# Shaping a nanobody against a rubrerythrin-domain protein

Our target is a rubrerythrin diiron-binding domain-containing protein.

Here is its sequence: MVIIKKLSKMIGEELNDAEKYIECALKYKDEHPALAKLFAALSSEEMEHHNRLHAAVVQIINEYRQTQGEPPEAMQAVYDYVHEQQIEKATEIKLMQATFREP

And here is our starting nanobody, numbered straight along the chain rather than by an antibody scheme: EVQLVESGGGVVQPGGSLRLSCAASGFTISNNAMYWYRQAAGIERELIASIRSDGVTWYADSVKGRFTISRDNSENTMYLQMNSLRAEDTGLYYCVKLLILSRTSPDTILVWGQGTLVTVSS

Backbone model:
């Protein structure tokens, strides 16, 4: 499952970028509102990249299960843990984006 | 059933301190992403602090350096230590839990407590 490890790393990088952008948007919302709006938009674009990569991971895992059966339990546990961490981070970024959009 | 019960709110003078508690039942608070929100009258709820399942924390600029999120796994309770309180900190404070619905979807649900009122006034 080398490709899943690579995709998971790329997902993490997209999330890091999305987080940096939304943190900047929140920081500059009052002092530089036009720039803050740009940062919020860039954050949303990185989250779309994350969404597409996540969908690719899901598809690959589903195809593996159809052809190879279930992965070994230890491998599955490591993958589930990494995936849950990334979902938590993605959700936090979405909550920060919602905070930016509200007065 | 997942339940969150906030406590520790009250009336405090500016510059004072409060510690809010969030008692959790129906799940183990360790290894779960948890949040604090607040809502002042006439304003949307504001995310002010988070703690991820791995212990990484985040704070809104409005509270950074004054508020500290923490949890005690032995008591299954999350805390918000609030120092140097200001009038603008007045509001209803909510404890929130992230619920991940599926390993195959980024969809999540937030489970909310009832809120505890904090009033900062002279």
């Amino acid at each position: 499952m080398v490709i899943i490890k690579k995709l998971s790393k790329m997902i993490g990088e997209e999330l890091n970028d999305a987080e940096k952008y939304i943190e900047c948007a929140l920081k500059y919302k009052d002092e530089h509102p036009a720039l803050a709006k740009l940062f919020a938009a860039l954050s949303s674009e990185e989250m779309e990249h994350h969404n597409r990569l996540h969908a690719a991971v899901v598809q690959i895992i589903n195809e593996y299960r159809q052809t190879q059966g279930e992965p070994p339990e230890a491998m599955q546990a490591v993958y589930d843990y990494v995936h849950e961490q990334q979902i938590e981070k993605a959700t936090e970024i979405k909550l920060m984006q919602a905070t930016f959009r509200e007065p | 059933e997942v339940q969150l019960v906030e406590s520790g709110g009250g009336v405090v003078q500016p510059g004072g301190s409060l510690r809010l508690s969030c008692a959790a039942s129906g799940f183990t608070i360790s290894n779960n992403a948890m949040y604090w929100y607040r809502q002042a009258a006439g304003i949307e709820r504001e995310l002010i602090a988070s703690i991820r399942s791995d212990g990484v924390t985040w704070y809104a600029d409005s509270v950074k350096g004054r508020f500290t999120i923490s949890r005690d796994n032995s008591e299954n309770t999350m805390y918000l230590q609030m120092n140097s309180l200001r009038a603008e900190d007045t509001g209803l404070y909510y404890c929130v839990k992230l619920l991940i619905l599926s390993r195959t979807s980024p969809d999540t649900i937030l489970v909310w407590g009832q809120g505890t009122l904090v009033t900062v006034s002279s």

Nothing here comes from an experiment: every structure and every effect on binding is computed.

## The binding loops and the patch around target L95

We begin with R52D+D54S+T104Y. In the binder's CDR2, R52 forms salt bridges with target E19 and E92 and lies against K89, while D54 grazes target Q85. In CDR3, T104 brushes target H54, V58 and H83. Our calculations indicate that the combination disfavors complex formation. No reliable pose emerges, but we can suspect R52D, which puts a negative charge beside two glutamates. The starting design remains the current lead.

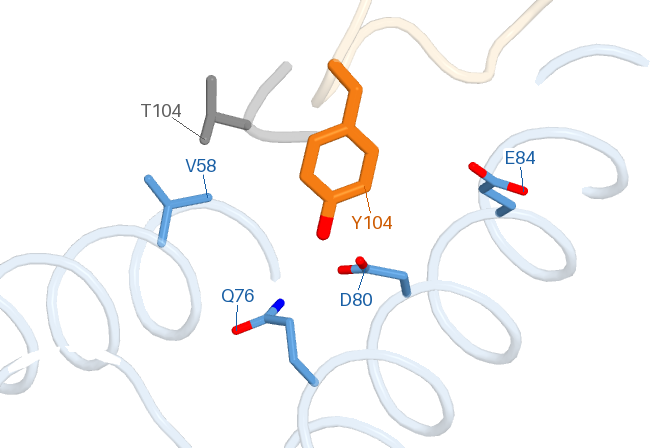
T104Y, overlaid on the earlier pose near target V58, Q76 and D80, with the old side chain gray, the new one orange and target residues blue. Only one of the repeated predictions is pictured each time, with dashes for its possible hydrogen bonds; a bond that most other predictions lack is treated as absent in the text.

Next is Y35T+R103K. Y35, in CDR1, rests on target L95. R103, in CDR3, forms a salt bridge with target D80 and a backbone hydrogen bond with H83. Against the current lead, this candidate loses heavily on predicted affinity. It cannot be placed with confidence, and we cannot divide the blame between the mutations.

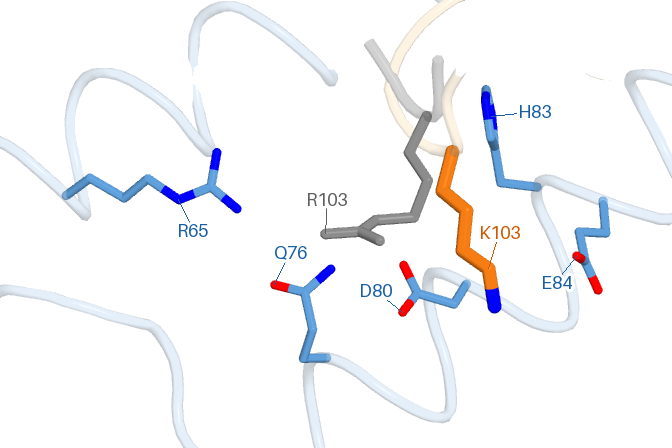
R103K among target R65, Q76, D80, H83 and E84.

Now take Y35K alone, replacing the ring that covers target L95. The variant is predicted to engage the target far less strongly than the current lead does. We have no trustworthy structure, but a charged, flexible lysine is plausibly a poor partner for leucine.

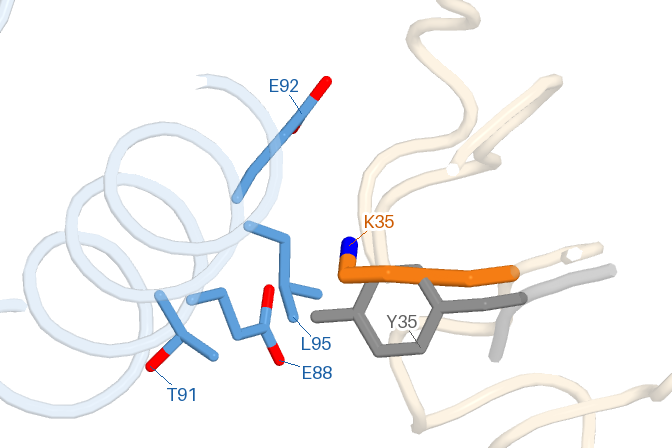
Y35K beside target E88, T91, E92 and L95.

What about R103K by itself, keeping a positive charge where arginine pairs with target D80? Its affinity is estimated to be far lower than that of the current lead. The pose is uncertain and the cause unclear; we learn only that preserving the charge is no guarantee.

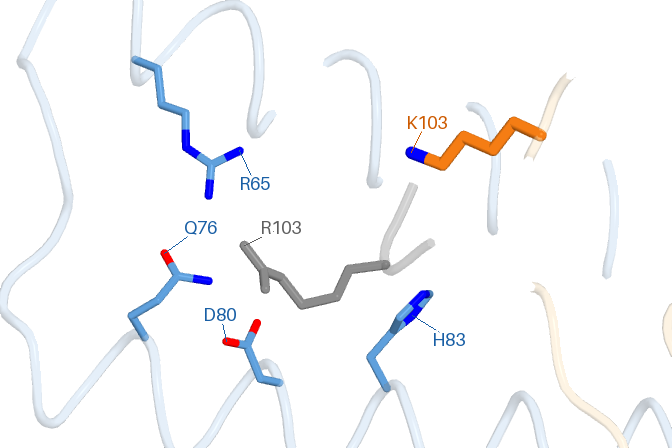
R103K, overlaid on the earlier pose near target R65, Q76, D80 and H83.

L98M+L110T changes two CDR3 leucines: L98 sits against target E88 and T91, and L110 against target L95. Relative to the current lead, the pair seems, in the model, to strongly disfavor complex formation. No dependable pose results. A more flexible methionine or a smaller, polar threonine could each loosen the packing.

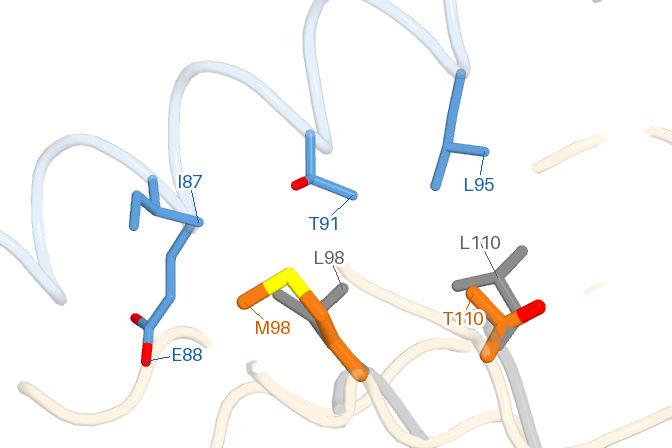
L98M+L110T with target I87, E88, T91 and L95.

## CDR2 and the loops beside it

Consider S53Y. This binder serine hydrogen bonds to target Q85 and E88, and also makes a backbone hydrogen bond with E88. Our calculations indicate that the mutation strongly disfavors complex formation. We get no convincing pose, perhaps because a ring cannot fit where the small hydroxyl sits.

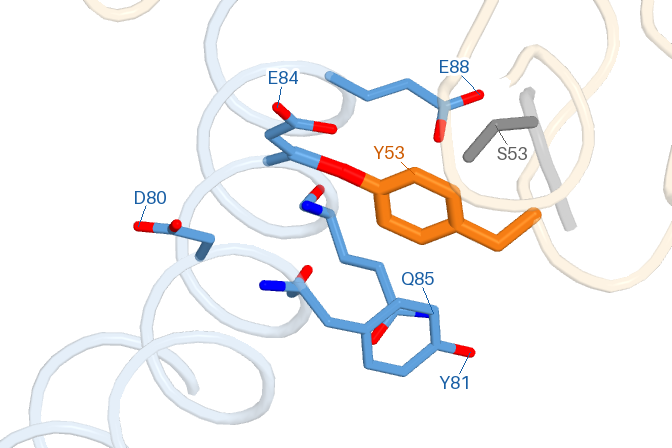
S53Y near target Y81, E84, Q85 and E88.

One position along is D54S, at the aspartate that grazes target Q85. Against the current lead, this candidate wins on predicted affinity. The serine makes the same glancing contact, so contacts do not explain the gain. Removing a negative charge near an acidic stretch of the target may help. We carry D54S forward.

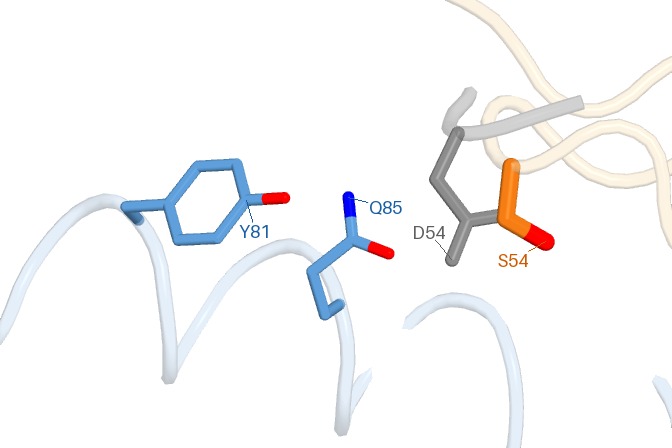
D54S beside target Y81 and Q85.

Y35R returns us to the CDR1 tyrosine on target L95. The variant is predicted to engage the target far less strongly than the current lead does. Its placement is unresolved. As with lysine, a charged side chain seems a poor substitute for the ring, even with target glutamates nearby.

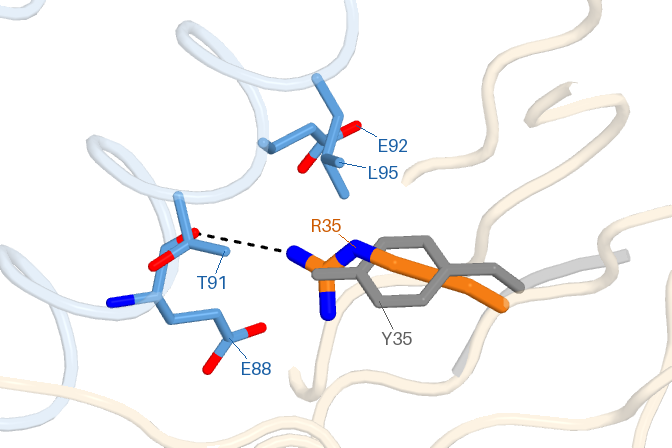
Y35R with target E88, T91, E92 and L95.

Now S54N+R103S. Binder S54 skims target Q85, while R103 has its salt bridge to target D80 and backbone hydrogen bonds to Y79 and H83. This candidate's affinity is estimated to be close to that of the current lead, which we keep. N54 still skims Q85, and S103 retains only the backbone bond to Y79. So the salt bridge looks dispensable, although the two mutations could be offsetting each other.

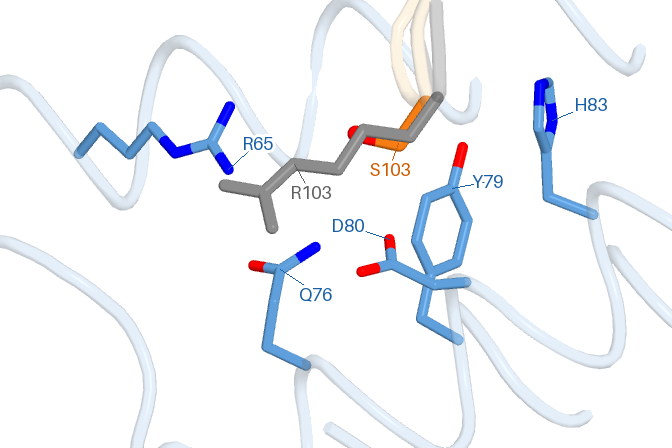
R103S near target Y79, D80 and H83.

R52Y+S102A replaces the arginine bridging target E19 and E92, along with a CDR3 serine that has a backbone hydrogen bond to target H83. Relative to the current lead, the pair is predicted to disfavor complex formation sharply. There is no reliable pose to inspect. Losing the salt bridges is a reasonable explanation, though S102A may contribute.

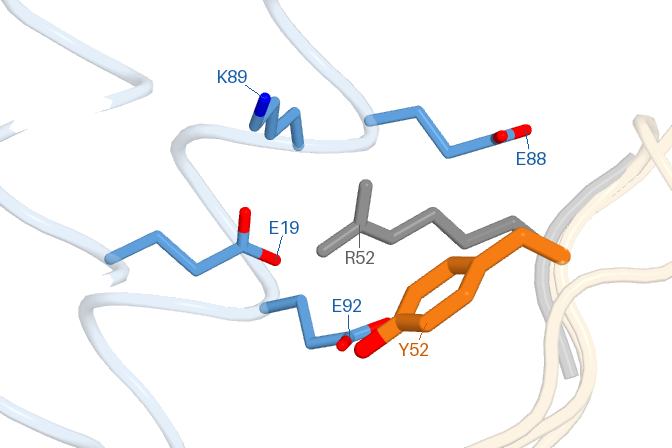
R52Y, overlaid on the earlier pose among target E19, E88, K89 and E92.

S53H+S102D+R103N spans two loops. Binder S53 bonds to target Q85 and E88, S102 to target H83, and R103 to target Y79, D80 and H83. Our calculations indicate that these mutations strongly disfavor complex formation. The binding geometry is uncertain. Bulk at position 53 is one suspect, and a new negative charge near acidic target residues is another.

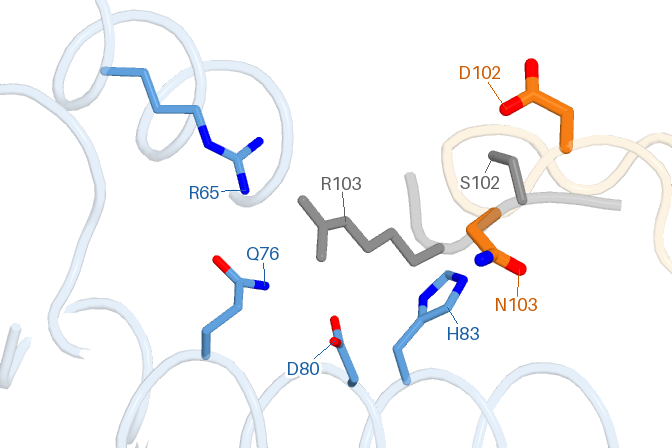
R103N and S102D, overlaid on the earlier pose near target R65, Q76, D80 and H83.

## CDR3 near target H54, and the rim at target E88

Next comes R103S+P106L. Binder R103 contacts target Y79, D80 and H83, whereas P106 only just reaches target H54 and I87. Against the current lead, this candidate wins on computed affinity. L106 nestles against target H50, N51, H54 and I87. Binder S103 keeps a backbone hydrogen bond to target H83, and S105 gains one. Leucine probably fills space that proline leaves open, though we never see P106L alone. Both mutations go forward.

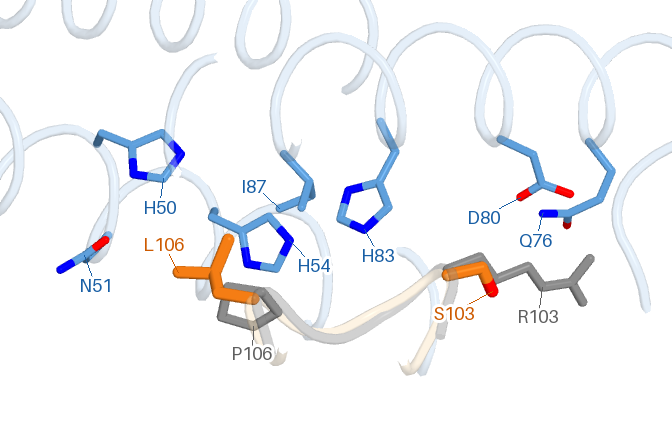
R103S+P106L with target H50, N51, H54, D80, H83 and I87.

S103G+S105K changes those same two serines, each with its backbone bond to target H83. The variant is expected to engage the target less strongly than the current lead does. G103 keeps its bond, but K105 finds no lasting contact. Binder T104 gains a backbone bond to target H54, while L106 loses target N51. The loop appears to shift into a poorer fit.

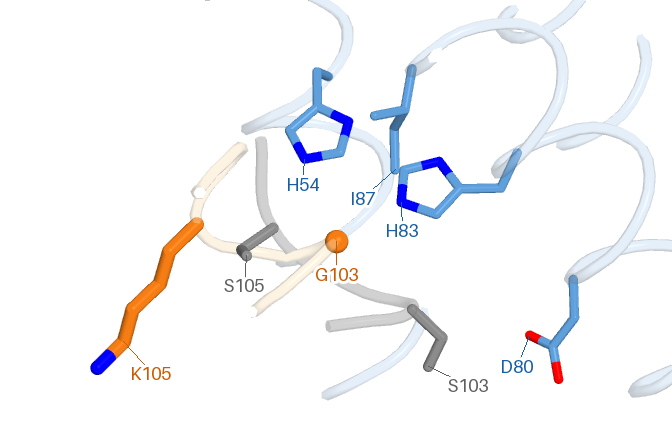
S103G+S105K near target H54, D80, H83 and I87.

Back in CDR2, S53T adds a methyl group to the serine that bonds to target Q85 and E88. Its affinity is estimated to be far lower than that of the current lead. Threonine keeps the bonds to E88 but loses Q85, and binder S105 loses its backbone bond to target H83. Even one extra branch may crowd this site enough to nudge the binder.

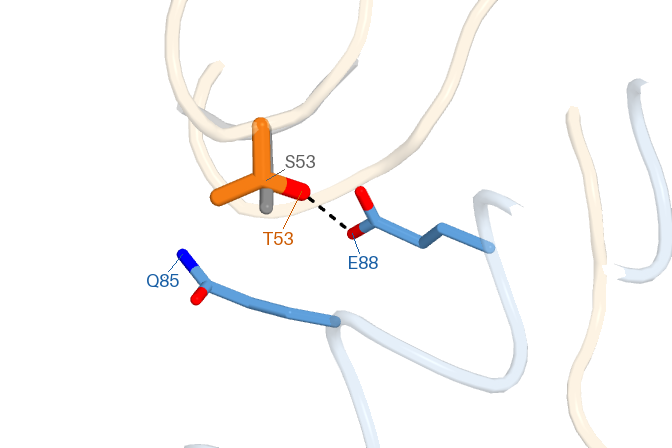
S53T beside target Q85 and E88.

Now V56I+T57I+T104Y. The two CDR2 residues have no consistent contact with the target, and T104 rests on target V58. Relative to the current lead, the combination seems, in the model, to favor complex formation.

Neither isoleucine makes steady contact, but Y104 spreads across target V58, I61, R65 and Y79 and hydrogen bonds to R65. Binder S103 now leans on target Y79 and hydrogen bonds to D80, and binder T108 meets target I87. The tyrosine, offering both a broad ring and a hydroxyl, is the likeliest contributor, though it is not isolated. Recall that it also appears in our first candidate, where R52D may mask its value. We keep all three mutations.

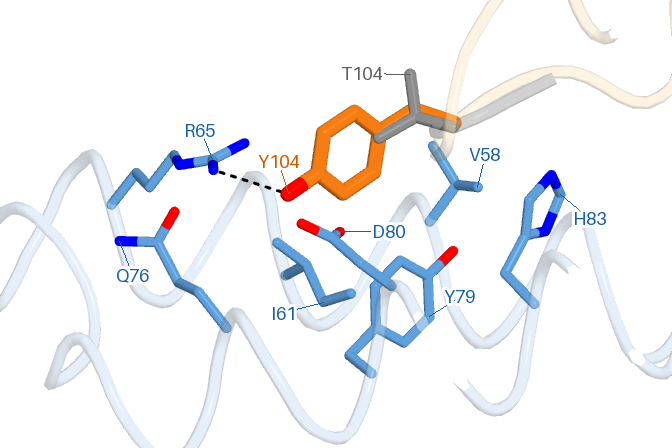
T104Y among target V58, I61, R65 and Y79.

## The loops along target E84 to L95

A33N alters the CDR1 alanine tucked against target E88. Our calculations indicate that it strongly disfavors complex formation. Asparagine still touches E88 and adds a hydrogen bond to its backbone. But binder S53 loses its bond to target Q85 and its backbone bond to E88, and Y104 lets go of target V58. The larger side chain apparently buys its new bond by displacing other contacts.

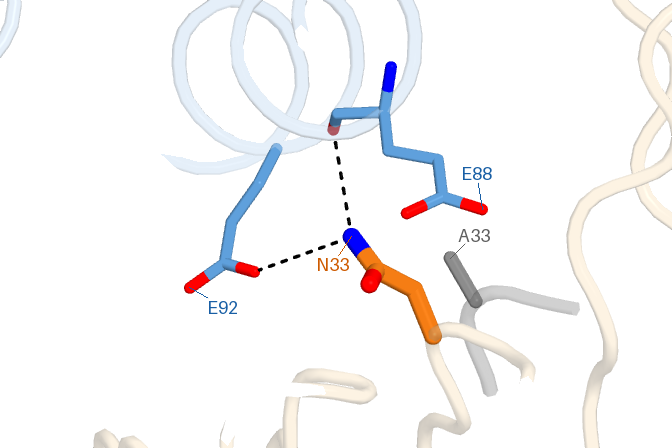
A33N beside target E88 and E92.

We meet S53Y again, now with the remodelled CDR3, and with the serine still bonded to target Q85 and E88. Against the current lead, it loses by a wide margin on predicted affinity. Again no credible pose emerges, which suggests that gains elsewhere cannot make room for a ring here.

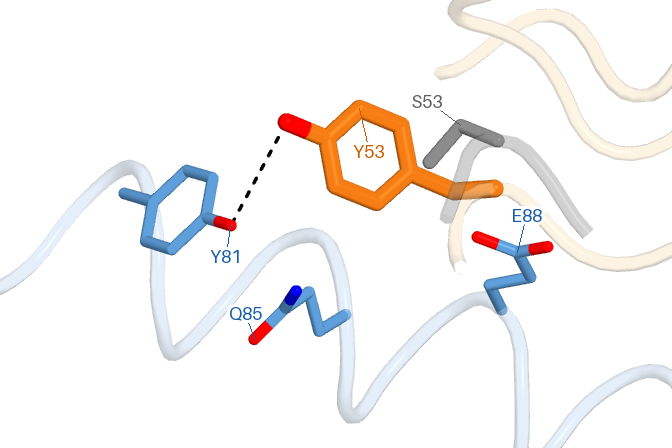
S53Y with target Y81, Q85 and E88.

Y104E+L106Y replaces the tyrosine covering target V58, I61, R65 and Y79, and the leucine against target H50, N51, H54 and I87. The variant is predicted to engage the target less strongly than the current lead does. Y106 hydrogen bonds to target H50 and also touches H54, H83, I87 and A90. E104 keeps only V58, adding a backbone bond to H54. Binder I100 loses target E84, and S102 and S103 lose backbone bonds to target H83 and Y79, respectively. The new ring's contacts probably fail to repay these losses.

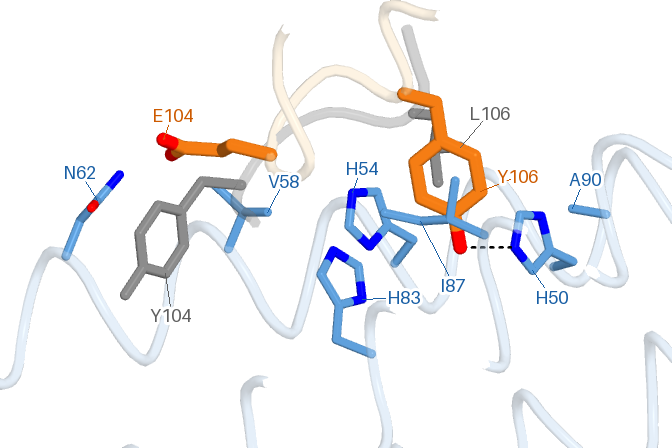
Y104E+L106Y near target H50, H54, V58, H83, I87 and A90.

Y35L+I100L puts leucine in place of both the tyrosine on target L95 and the CDR3 isoleucine on target E84 and I87. Its affinity is estimated to be far lower than that of the current lead. We have no reliable pose and cannot separate the mutations, but side-chain shape seems to matter beyond simple hydrophobicity.

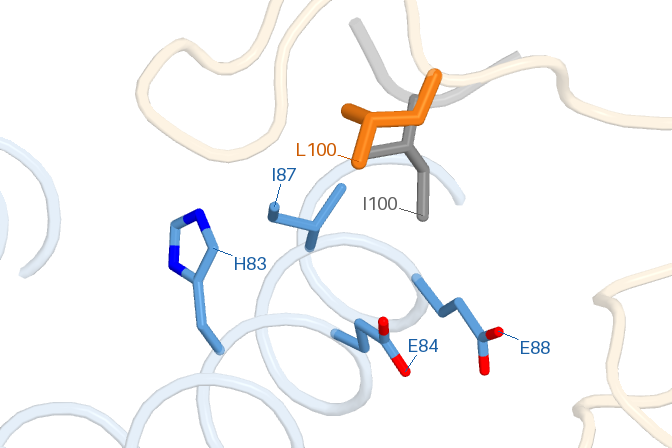
I100L among target H83, E84, I87 and E88.

## The whole interface

Our best design carries D54S+V56I+T57I+R103S+T104Y+P106L. It is predicted to bind far better than the starting nanobody, and its interface is modelled with confidence.

Here is its sequence: EVQLVESGGGVVQPGGSLRLSCAASGFTISNNAMYWYRQAAGIERELIASIRSSGIIWYADSVKGRFTISRDNSENTMYLQMNSLRAEDTGLYYCVKLLILSSYSLDTILVWGQGTLVTVSS

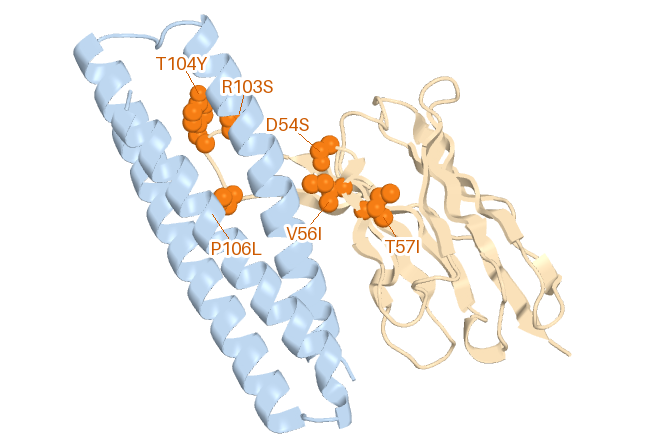
The final complex, with the target pale blue, the binder pale orange and side chains that differ from the start as orange spheres.

So what does this target want? Along target E84 to L95, the predictions favor keeping the original core. That means an aromatic Y35 on target L95, L98 and I100 against the helix, and R52 paired with target E19 and E92, although those last three binder positions change only in combinations. Beside target E88, they favor small binder residues: alanine at 33 and a hydrogen-bonding serine at 53. At binder position 54, neutral serine is preferred to aspartate.

In CDR3, the favored combinations place tyrosine at 104 across target V58, I61, R65 and Y79, and leucine at 106 against target H50, N51, H54 and I87. Serines at 102, 103 and 105 maintain backbone hydrogen bonds to target Y79 and H83.

The predictions argue against positive charge at binder position 35, lysine at 103, added bulk at 33 or 53, and new contacts that come at the expense of the surrounding hydrogen bonds.